Designing a nanobody against Cullin-3

This site on Cullin-3, a scaffold of ubiquitin ligases, poses a mixed chemical problem: a binder must cover a small hydrophobic patch while accommodating the acidic and basic side chains around it. All structures and outcomes here are computed, and none has been measured.

Target sequence: MSVLEEGLVIMMLGERVRKARQKVAAKQGESDPERKETRQKVDDDRKHEIEAAIVRIMKSRKKMQHNVLVAEVTQQLKARFLPSPVVIKKRIEGLIEREYLARTPEDRKVYTYVA

Starting nanobody: QVQLQESGGGLVQAGGSLRLSCAASERISRDYAMGWFRQGPGKEREFAAAILPIADKTYYADSVKGRFTISRDNDKNTVYLQMNSLKPDDTAVYYCAAGSNLKPREVGKLDKYDYWGQGTQVTVSS

Here is the predicted structure of the unmutated complex.
Amino acid sequence: MSVLEEGLVIMMLGERVRKARQKVAAKQGESDPERKETRQKVDDDRKHEIEAAIVRIMKSRKKMQHNVLVAEVTQQLKARFLPSPVVIKKRIEGLIEREYLARTPEDRKVYTYVA
Amino acid sequence: QVQLQESGGGLVQAGGSLRLSCAASERISRDYAMGWFRQGPGKEREFAAAILPIADKTYYADSVKGRFTISRDNDKNTVYLQMNSLKPDDTAVYYCAAGSNLKPREVGKLDKYDYWGQGTQVTVSS
Repeated sequence: MSVLEEGLVIMMLGERVRKARQKVAAKQGESDPERKETRQKVDDDRKHEIEAAIVRIMKSRKKMQHNVLVAEVTQQLKARFLPSPVVIKKRIEGLIEREYLARTPEDRKVYTYVA
Repeated sequence: QVQLQESGGGLVQAGGSLRLSCAASERISRDYAMGWFRQGPGKEREFAAAILPIADKTYYADSVKGRFTISRDNDKNTVYLQMNSLKPDDTAVYYCAAGSNLKPREVGKLDKYDYWGQGTQVTVSS
């Protein structure tokens, strides 16, 4: 069995386990509020860490271009988790709405720290 | 429901220091700004300091800047106000407050805080 065929078998087994887990949950009636709550807590923790990193970086730098800010946030967080650029952008936009950051008048892809 | 209880007030000579504590009955939310306000005799309640939930960004009234330091310990659900170089004009009842989703420009606005403690008296003698 080649490495490619072995990898395909492992992937197919993973799908079967996932499908069986869904079927058991439906038949057992287990809505797992404890698993849902744990996943929500992890997602909230990660959102908070991204926002805190953005504000720390911007407090230090004062003014930054979008792509440079994304790279610095990613560099600071990569040991804990890898944030997606789409999620970082969403957090930046929320921070602008909440007036932690502002866009420059001359270039909307440049941000400033609101003191 | 968040309940806030201040402690650490008292009588101190001018030039002295005090540390106020504000204990929350529930876990302080990552979305809560925490503030200290003060009310001197016959005066309106005024802003002293705030700490925002994102990156612990801090703000101070000009009258206390450089002398007061706000901080929080999320493990203890407690916010602190370290007050150094105290002056008689700092004599007031100090109130802890919590508000959700405050913008930085709103930290001094009393109506943006949803929960208030009962206050602790600080008296600074000359």

Numbering runs sequentially along each chain, and residues belong to the binder unless called the target's. Initially, CDR2 covers target V55, L95 and Y100, CDR1 reaches target D45 and H48, and CDR3 meets target R98 and E99. Each round modifies the working design, the best so far.

1. Problem: Should we expect S29F+L52G+D111E to change binding? Solution: Yes, for the worse, by prediction. Glycine loses L52's contact with target Y100, the pose shifts, and K57 lets go of target Y100 and V114. Positions 29 and 111 make no steady contact, so L52G is the likeliest cause.

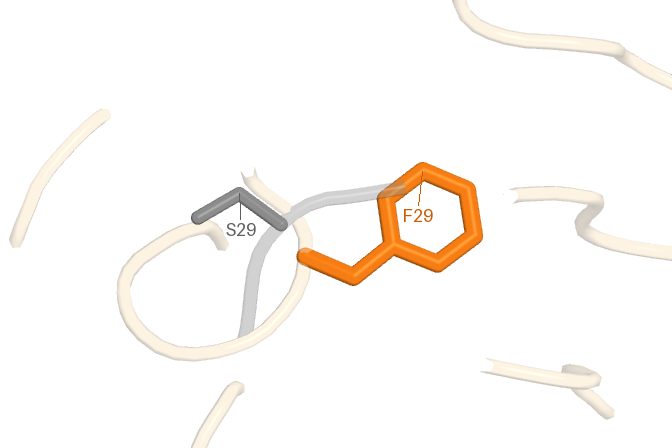
S29F, with the old side chain gray and the new orange; target residues, blue in other close-ups, are too distant to appear. The close-ups each come from a single predicted structure, whose polar contacts are dashed; some don't hold up in repeat predictions, and the text doesn't count them.

2. Problem: Is R30Q+P53L+K103S predicted to improve on the working design? Solution: No, it is a large step backward. No reliable pose emerges. R30 and K103 had formed salt bridges with target D45 and E99, respectively, which neutral replacements cannot do, though losing proline may also matter.

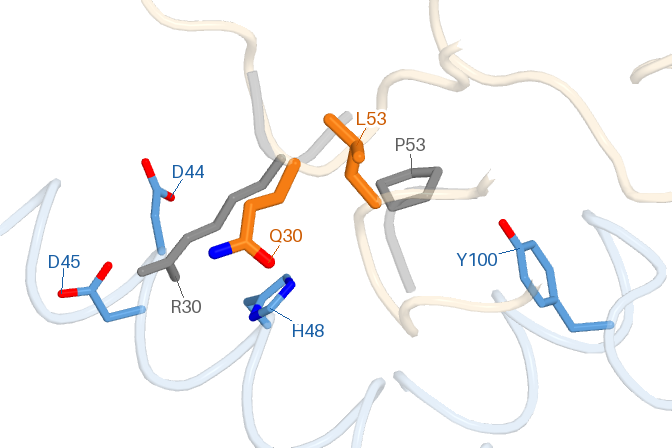
R30Q+P53L overlaid on the earlier pose, near target D45, H48 and Y100.

3. Problem: Does I54Y+S100K hurt predicted binding? Solution: No, it helps greatly, and this becomes the working design. Tyrosine keeps isoleucine's contacts with target E51, V55, L95 and Y100, reaches target H48 and A52, and hydrogen-bonds to target E51. New hydrogen bonds also join D31 to target H48 and the P53 backbone to target Y100. K100 merely brings a like charge near target K47, so the larger, hydroxyl-bearing ring probably drives the gain.

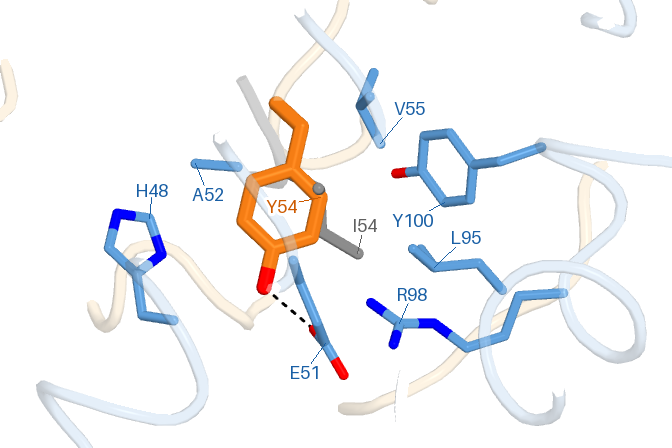
I54Y among target H48, E51, A52, V55 and Y100.

4. Problem: Should Y54I+P104H+D114S leave modelled binding intact? Solution: No, it becomes much worse. The binder has no dependable placement. The substitutions remove Y54's hydrogen bond to target E51 and replace the proline lying against target E99, while D114 had no steady contact to lose.

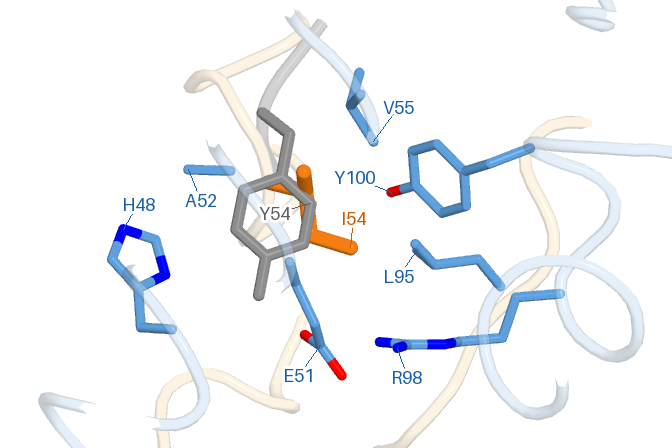
Y54I beside target H48, E51 and Y100.

5. Problem: Is R30N+L102T a predicted improvement? Solution: No, a large setback. Asparagine still touches target H48 but loses arginine's salt bridge to target D45 and hydrogen bond to that histidine. L102 only grazed target R98, which suggests that losing the long, positive side chain matters more.

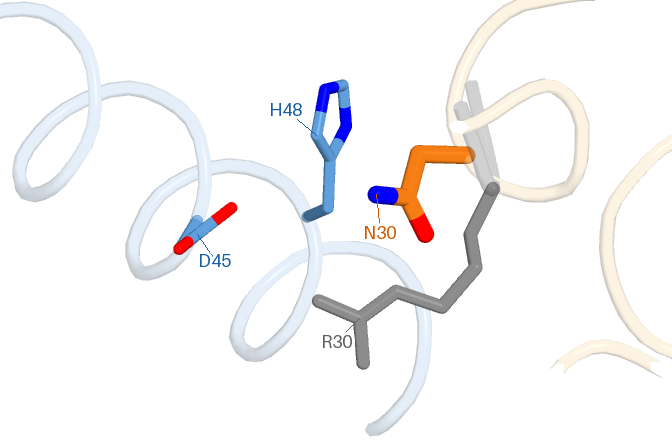
R30N beside target D45 and H48.

6. Problem: Does K57Y+N101K+K103R hurt computed binding? Solution: Yes, severely. No convincing pose remains. K57 had touched target Y100 and hydrogen-bonded to the target's V114 backbone, and N101 had rested against target R98. A bulky ring at 57 or charge repulsion at 101 could be responsible.

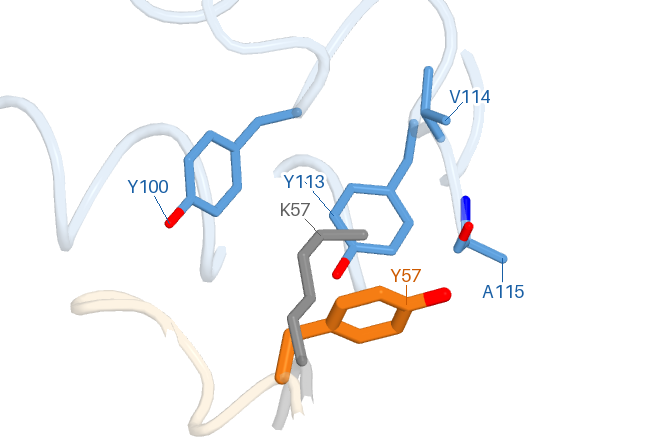
K57Y overlaid on the earlier pose, near target Y100, Y113 and V114.

7. Problem: Should we expect P53I+A55V+K103Q to change binding? Solution: Yes, the prediction is far worse. The pose is uncertain. P53's backbone had bonded to target Y100, and branched residues at 53 and 55 may distort that loop. K103's contact with target E97 is also at stake.

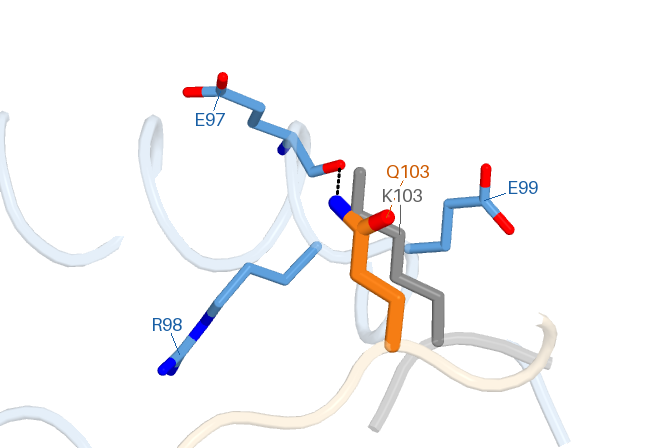
K103Q beside target E97, R98 and E99.

8. Problem: Is Y54I+P104H predicted to beat the working design? Solution: No, it falls far behind. As in round 4, the binder cannot be placed reliably, so that failure does not require D114S. Altering the contacts with target E51 and E99 together seems costly in this background, but neither substitution is isolated.

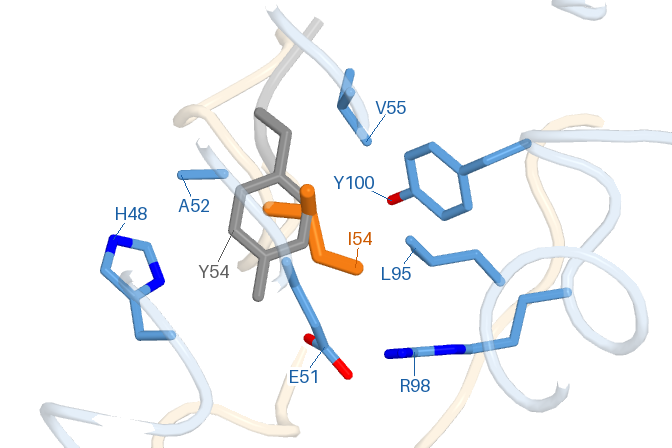
Y54I facing target E51, V55 and L95.

9. Problem: Does L52F+D56G+P104F hurt predicted binding? Solution: Yes, badly. No trustworthy pose results. L52 and D56 had only brushed target Y100 and K59, respectively, while P104 lay against target E99. The new rings may crowd the interface, and glycine may loosen CDR2.

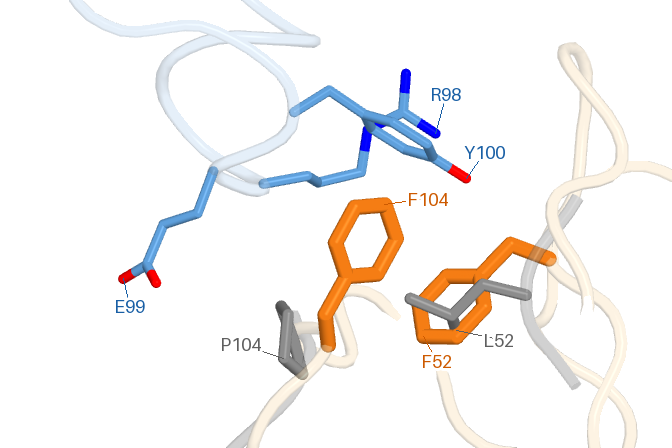
P104F+L52F near target R98, E99 and Y100.

10. Problem: Should R30K+Y54S+A55P leave modelled binding intact? Solution: No, it deteriorates sharply. Without a settled pose, the cause is conjecture. Serine cannot span tyrosine's contacts from target H48 to Y100, proline restricts the backbone, and lysine keeps arginine's charge but not its hydrogen-bonding geometry.

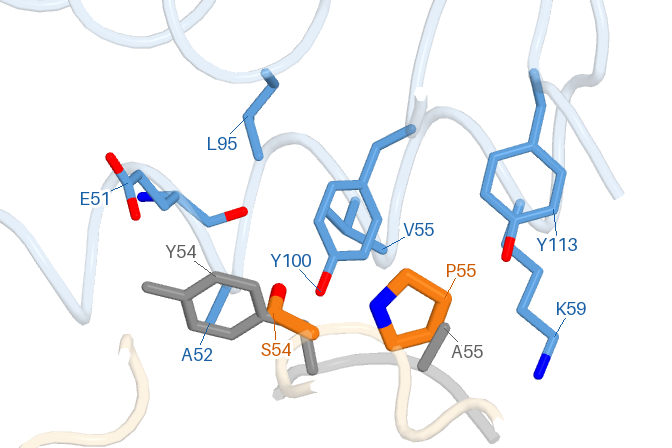
Y54S+A55P overlaid on the earlier pose, near target E51, V55 and Y100.

11. Problem: Is A55N+P104H+R105S a predicted improvement? Solution: Yes, and it becomes the working design. Where alanine made only glancing contact, N55 lies against target Y100 and hydrogen-bonds to target Y113. H104 keeps proline's contact with target E99, adds target Y100, and bonds through its backbone to target R98 and E99. S105 hydrogen-bonds to target E99, which arginine scarcely reached. The pose shifts, and these polar gains apparently outweigh losses that include Y54's contact with target L95 and K57's bond to target V114.

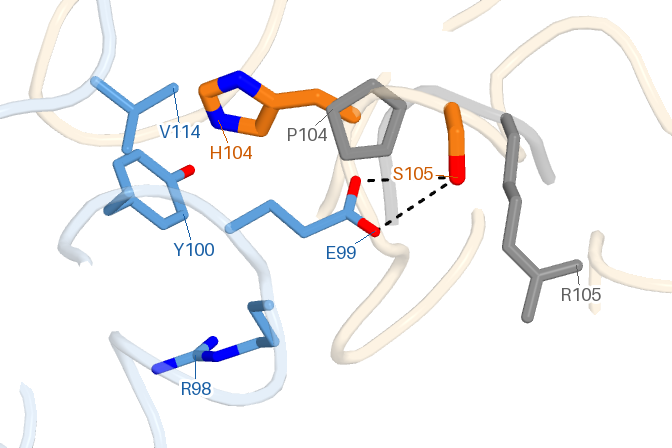
P104H+R105S beside target R98, E99 and Y100.

12. Problem: Does P53A+N55I+K100V hurt computed binding? Solution: Yes, it does. Position 53 loses its backbone bond to target Y100, and I55 gives up the bond to target Y113 while gaining contact with target V55. In the shifted pose, Y54 leaves target A52, V55 and Y100. Removing the charge near target K47 evidently fails to compensate.

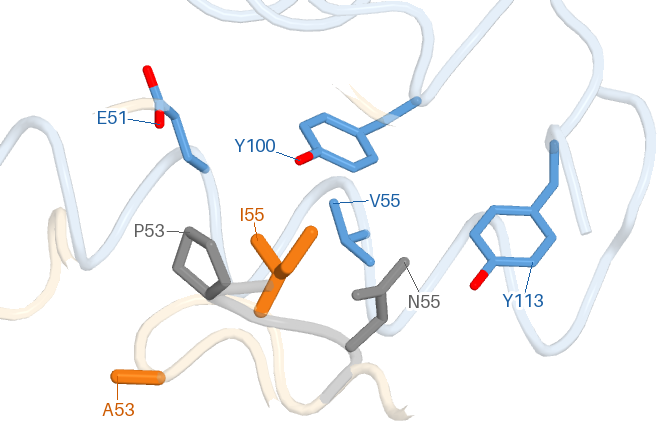
N55I+P53A near target V55, Y100 and Y113.

13. Problem: Should we expect D31N+Y54N+N101F to change binding? Solution: Yes, it is predicted to be much worse. No pose is credible. Asparagine is probably too small and polar to replace Y54 against target V55 and Y100, and phenylalanine cannot reproduce N101's hydrogen bond to target R98.

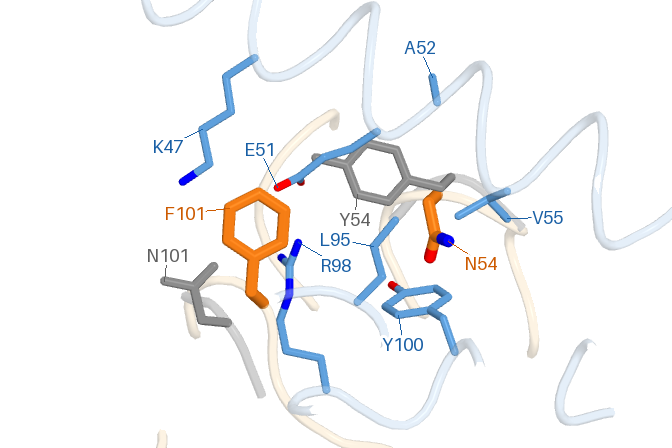
Y54N+N101F overlaid on the earlier pose, near target E51, R98 and Y100.

14. Problem: Is R30E+Y54R+K103L predicted to improve on the working design? Solution: No, it is a large step backward. Placement is unreliable, plausibly because of charge. E30 would repel target D45, arginine's former partner, R54 would put a charge on the hydrophobic patch, and L103 removes one beside target E97 and E99.

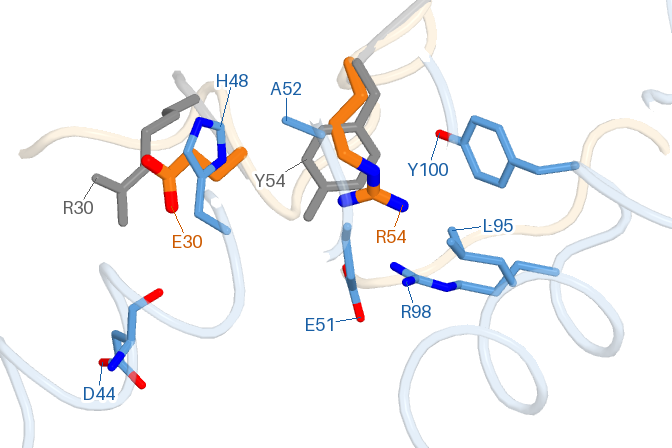
Y54R+R30E overlaid on the earlier pose, near target D44, H48 and E51.

15. Problem: Does S29V+Y54I+D114S hurt predicted binding? Solution: No, it helps, and this becomes the working design. I54 retains contact with target E51, V55 and Y100 but lacks tyrosine's hydrogen bond, and positions 29 and 114 make no steady contact. Although K100 no longer sits near target K47, the contacts do not clearly explain the gain. I54 with H104 fared badly in rounds 4 and 8, so the surrounding sequence, perhaps N55 and S105, appears to matter.

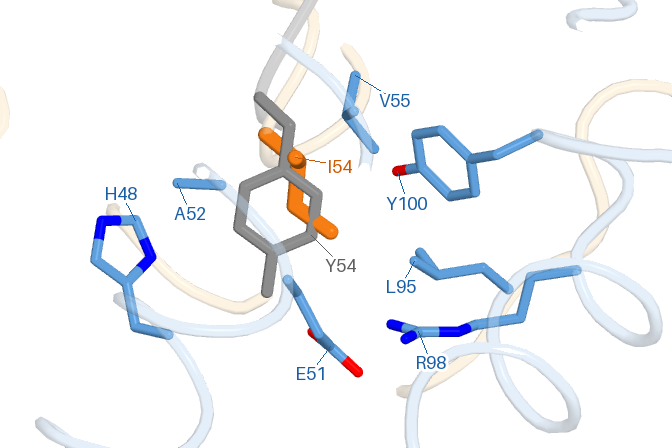
Y54I beside target E51, V55 and Y100.

16. Problem: Should R27M+P53L+L102M leave modelled binding intact? Solution: No, it worsens greatly. No clear pose is found. Methionine cannot keep R27's salt bridge to target D45, and replacing P53 may displace the backbone that bonds to target Y100. L102 had only skimmed target R98.

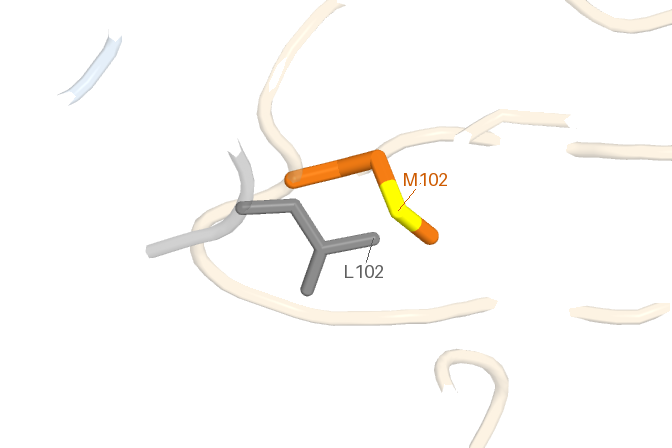
L102M, with no target residue close enough to draw.

17. Problem: Is N55D+L102F a predicted improvement? Solution: No, a step backward. D55 preserves asparagine's contacts with target Y100 and Y113, and F102, like leucine, hardly meets target R98. However, N101 loses contact with target R98 and K103 loses its salt bridge to target E97, suggesting an indirect disturbance of CDR3.

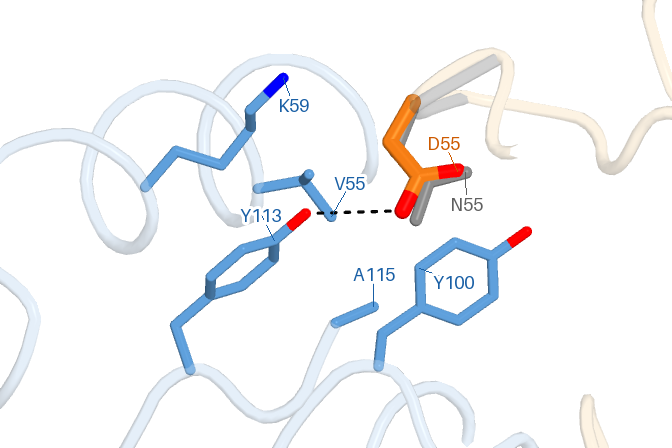
N55D near target V55, Y100 and Y113.

18. Problem: Does R30G+D31Y+N55L hurt computed binding? Solution: Yes, severely. Glycine forfeits R30's salt bridge to target D45, and Y31's new hydrogen bond there apparently cannot compensate. L55 touches target V55, K59 and Y113 but lacks asparagine's hydrogen bond, while H104 loses its backbone bond to target R98.

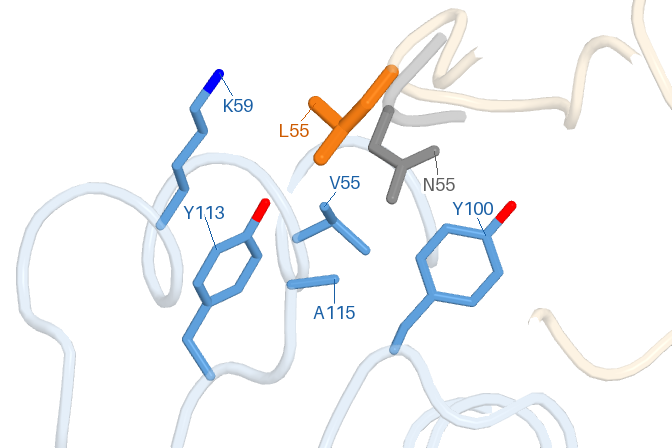
N55L near target V55, K59 and Y113.

The best design comes from round 15 and is predicted to bind far better than the start. It carries S29V+A55N+S100K+P104H+R105S+D114S.

Final sequence: QVQLQESGGGLVQAGGSLRLSCAASERIVRDYAMGWFRQGPGKEREFAAAILPINDKTYYADSVKGRFTISRDNDKNTVYLQMNSLKPDDTAVYYCAAGKNLKHSEVGKLDKYSYWGQGTQVTVSS

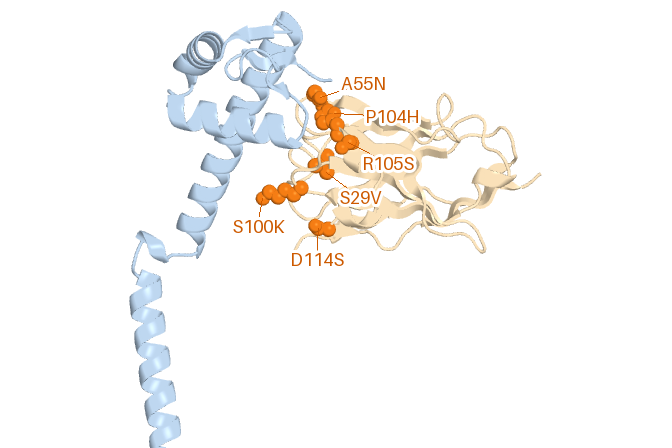
The final complex, with the target pale blue, the binder pale orange and side chains that differ from the start as orange spheres.

The predictions favor a binder that engages this site with all three loops. In CDR1, arginines at 27 and 30 pair with target D45. In CDR2, P53 presents its backbone to target Y100, and a sizeable hydrophobic residue at 54, isoleucine or tyrosine depending on context, covers target V55 and Y100. Asparagine at 55 adds a hydrogen bond to target Y113. In CDR3, N101 meets target R98, positive K103 pairs with target E97, and H104 and S105 hydrogen-bond along target R98 and E99.

The predictions disfavor replacing R30, P53 or K103, putting small polar or charged residues at 54, and placing larger aliphatic residues at 55. Because every round combines substitutions, these preferences are inferences, and a substitution that loses in one background may gain in another.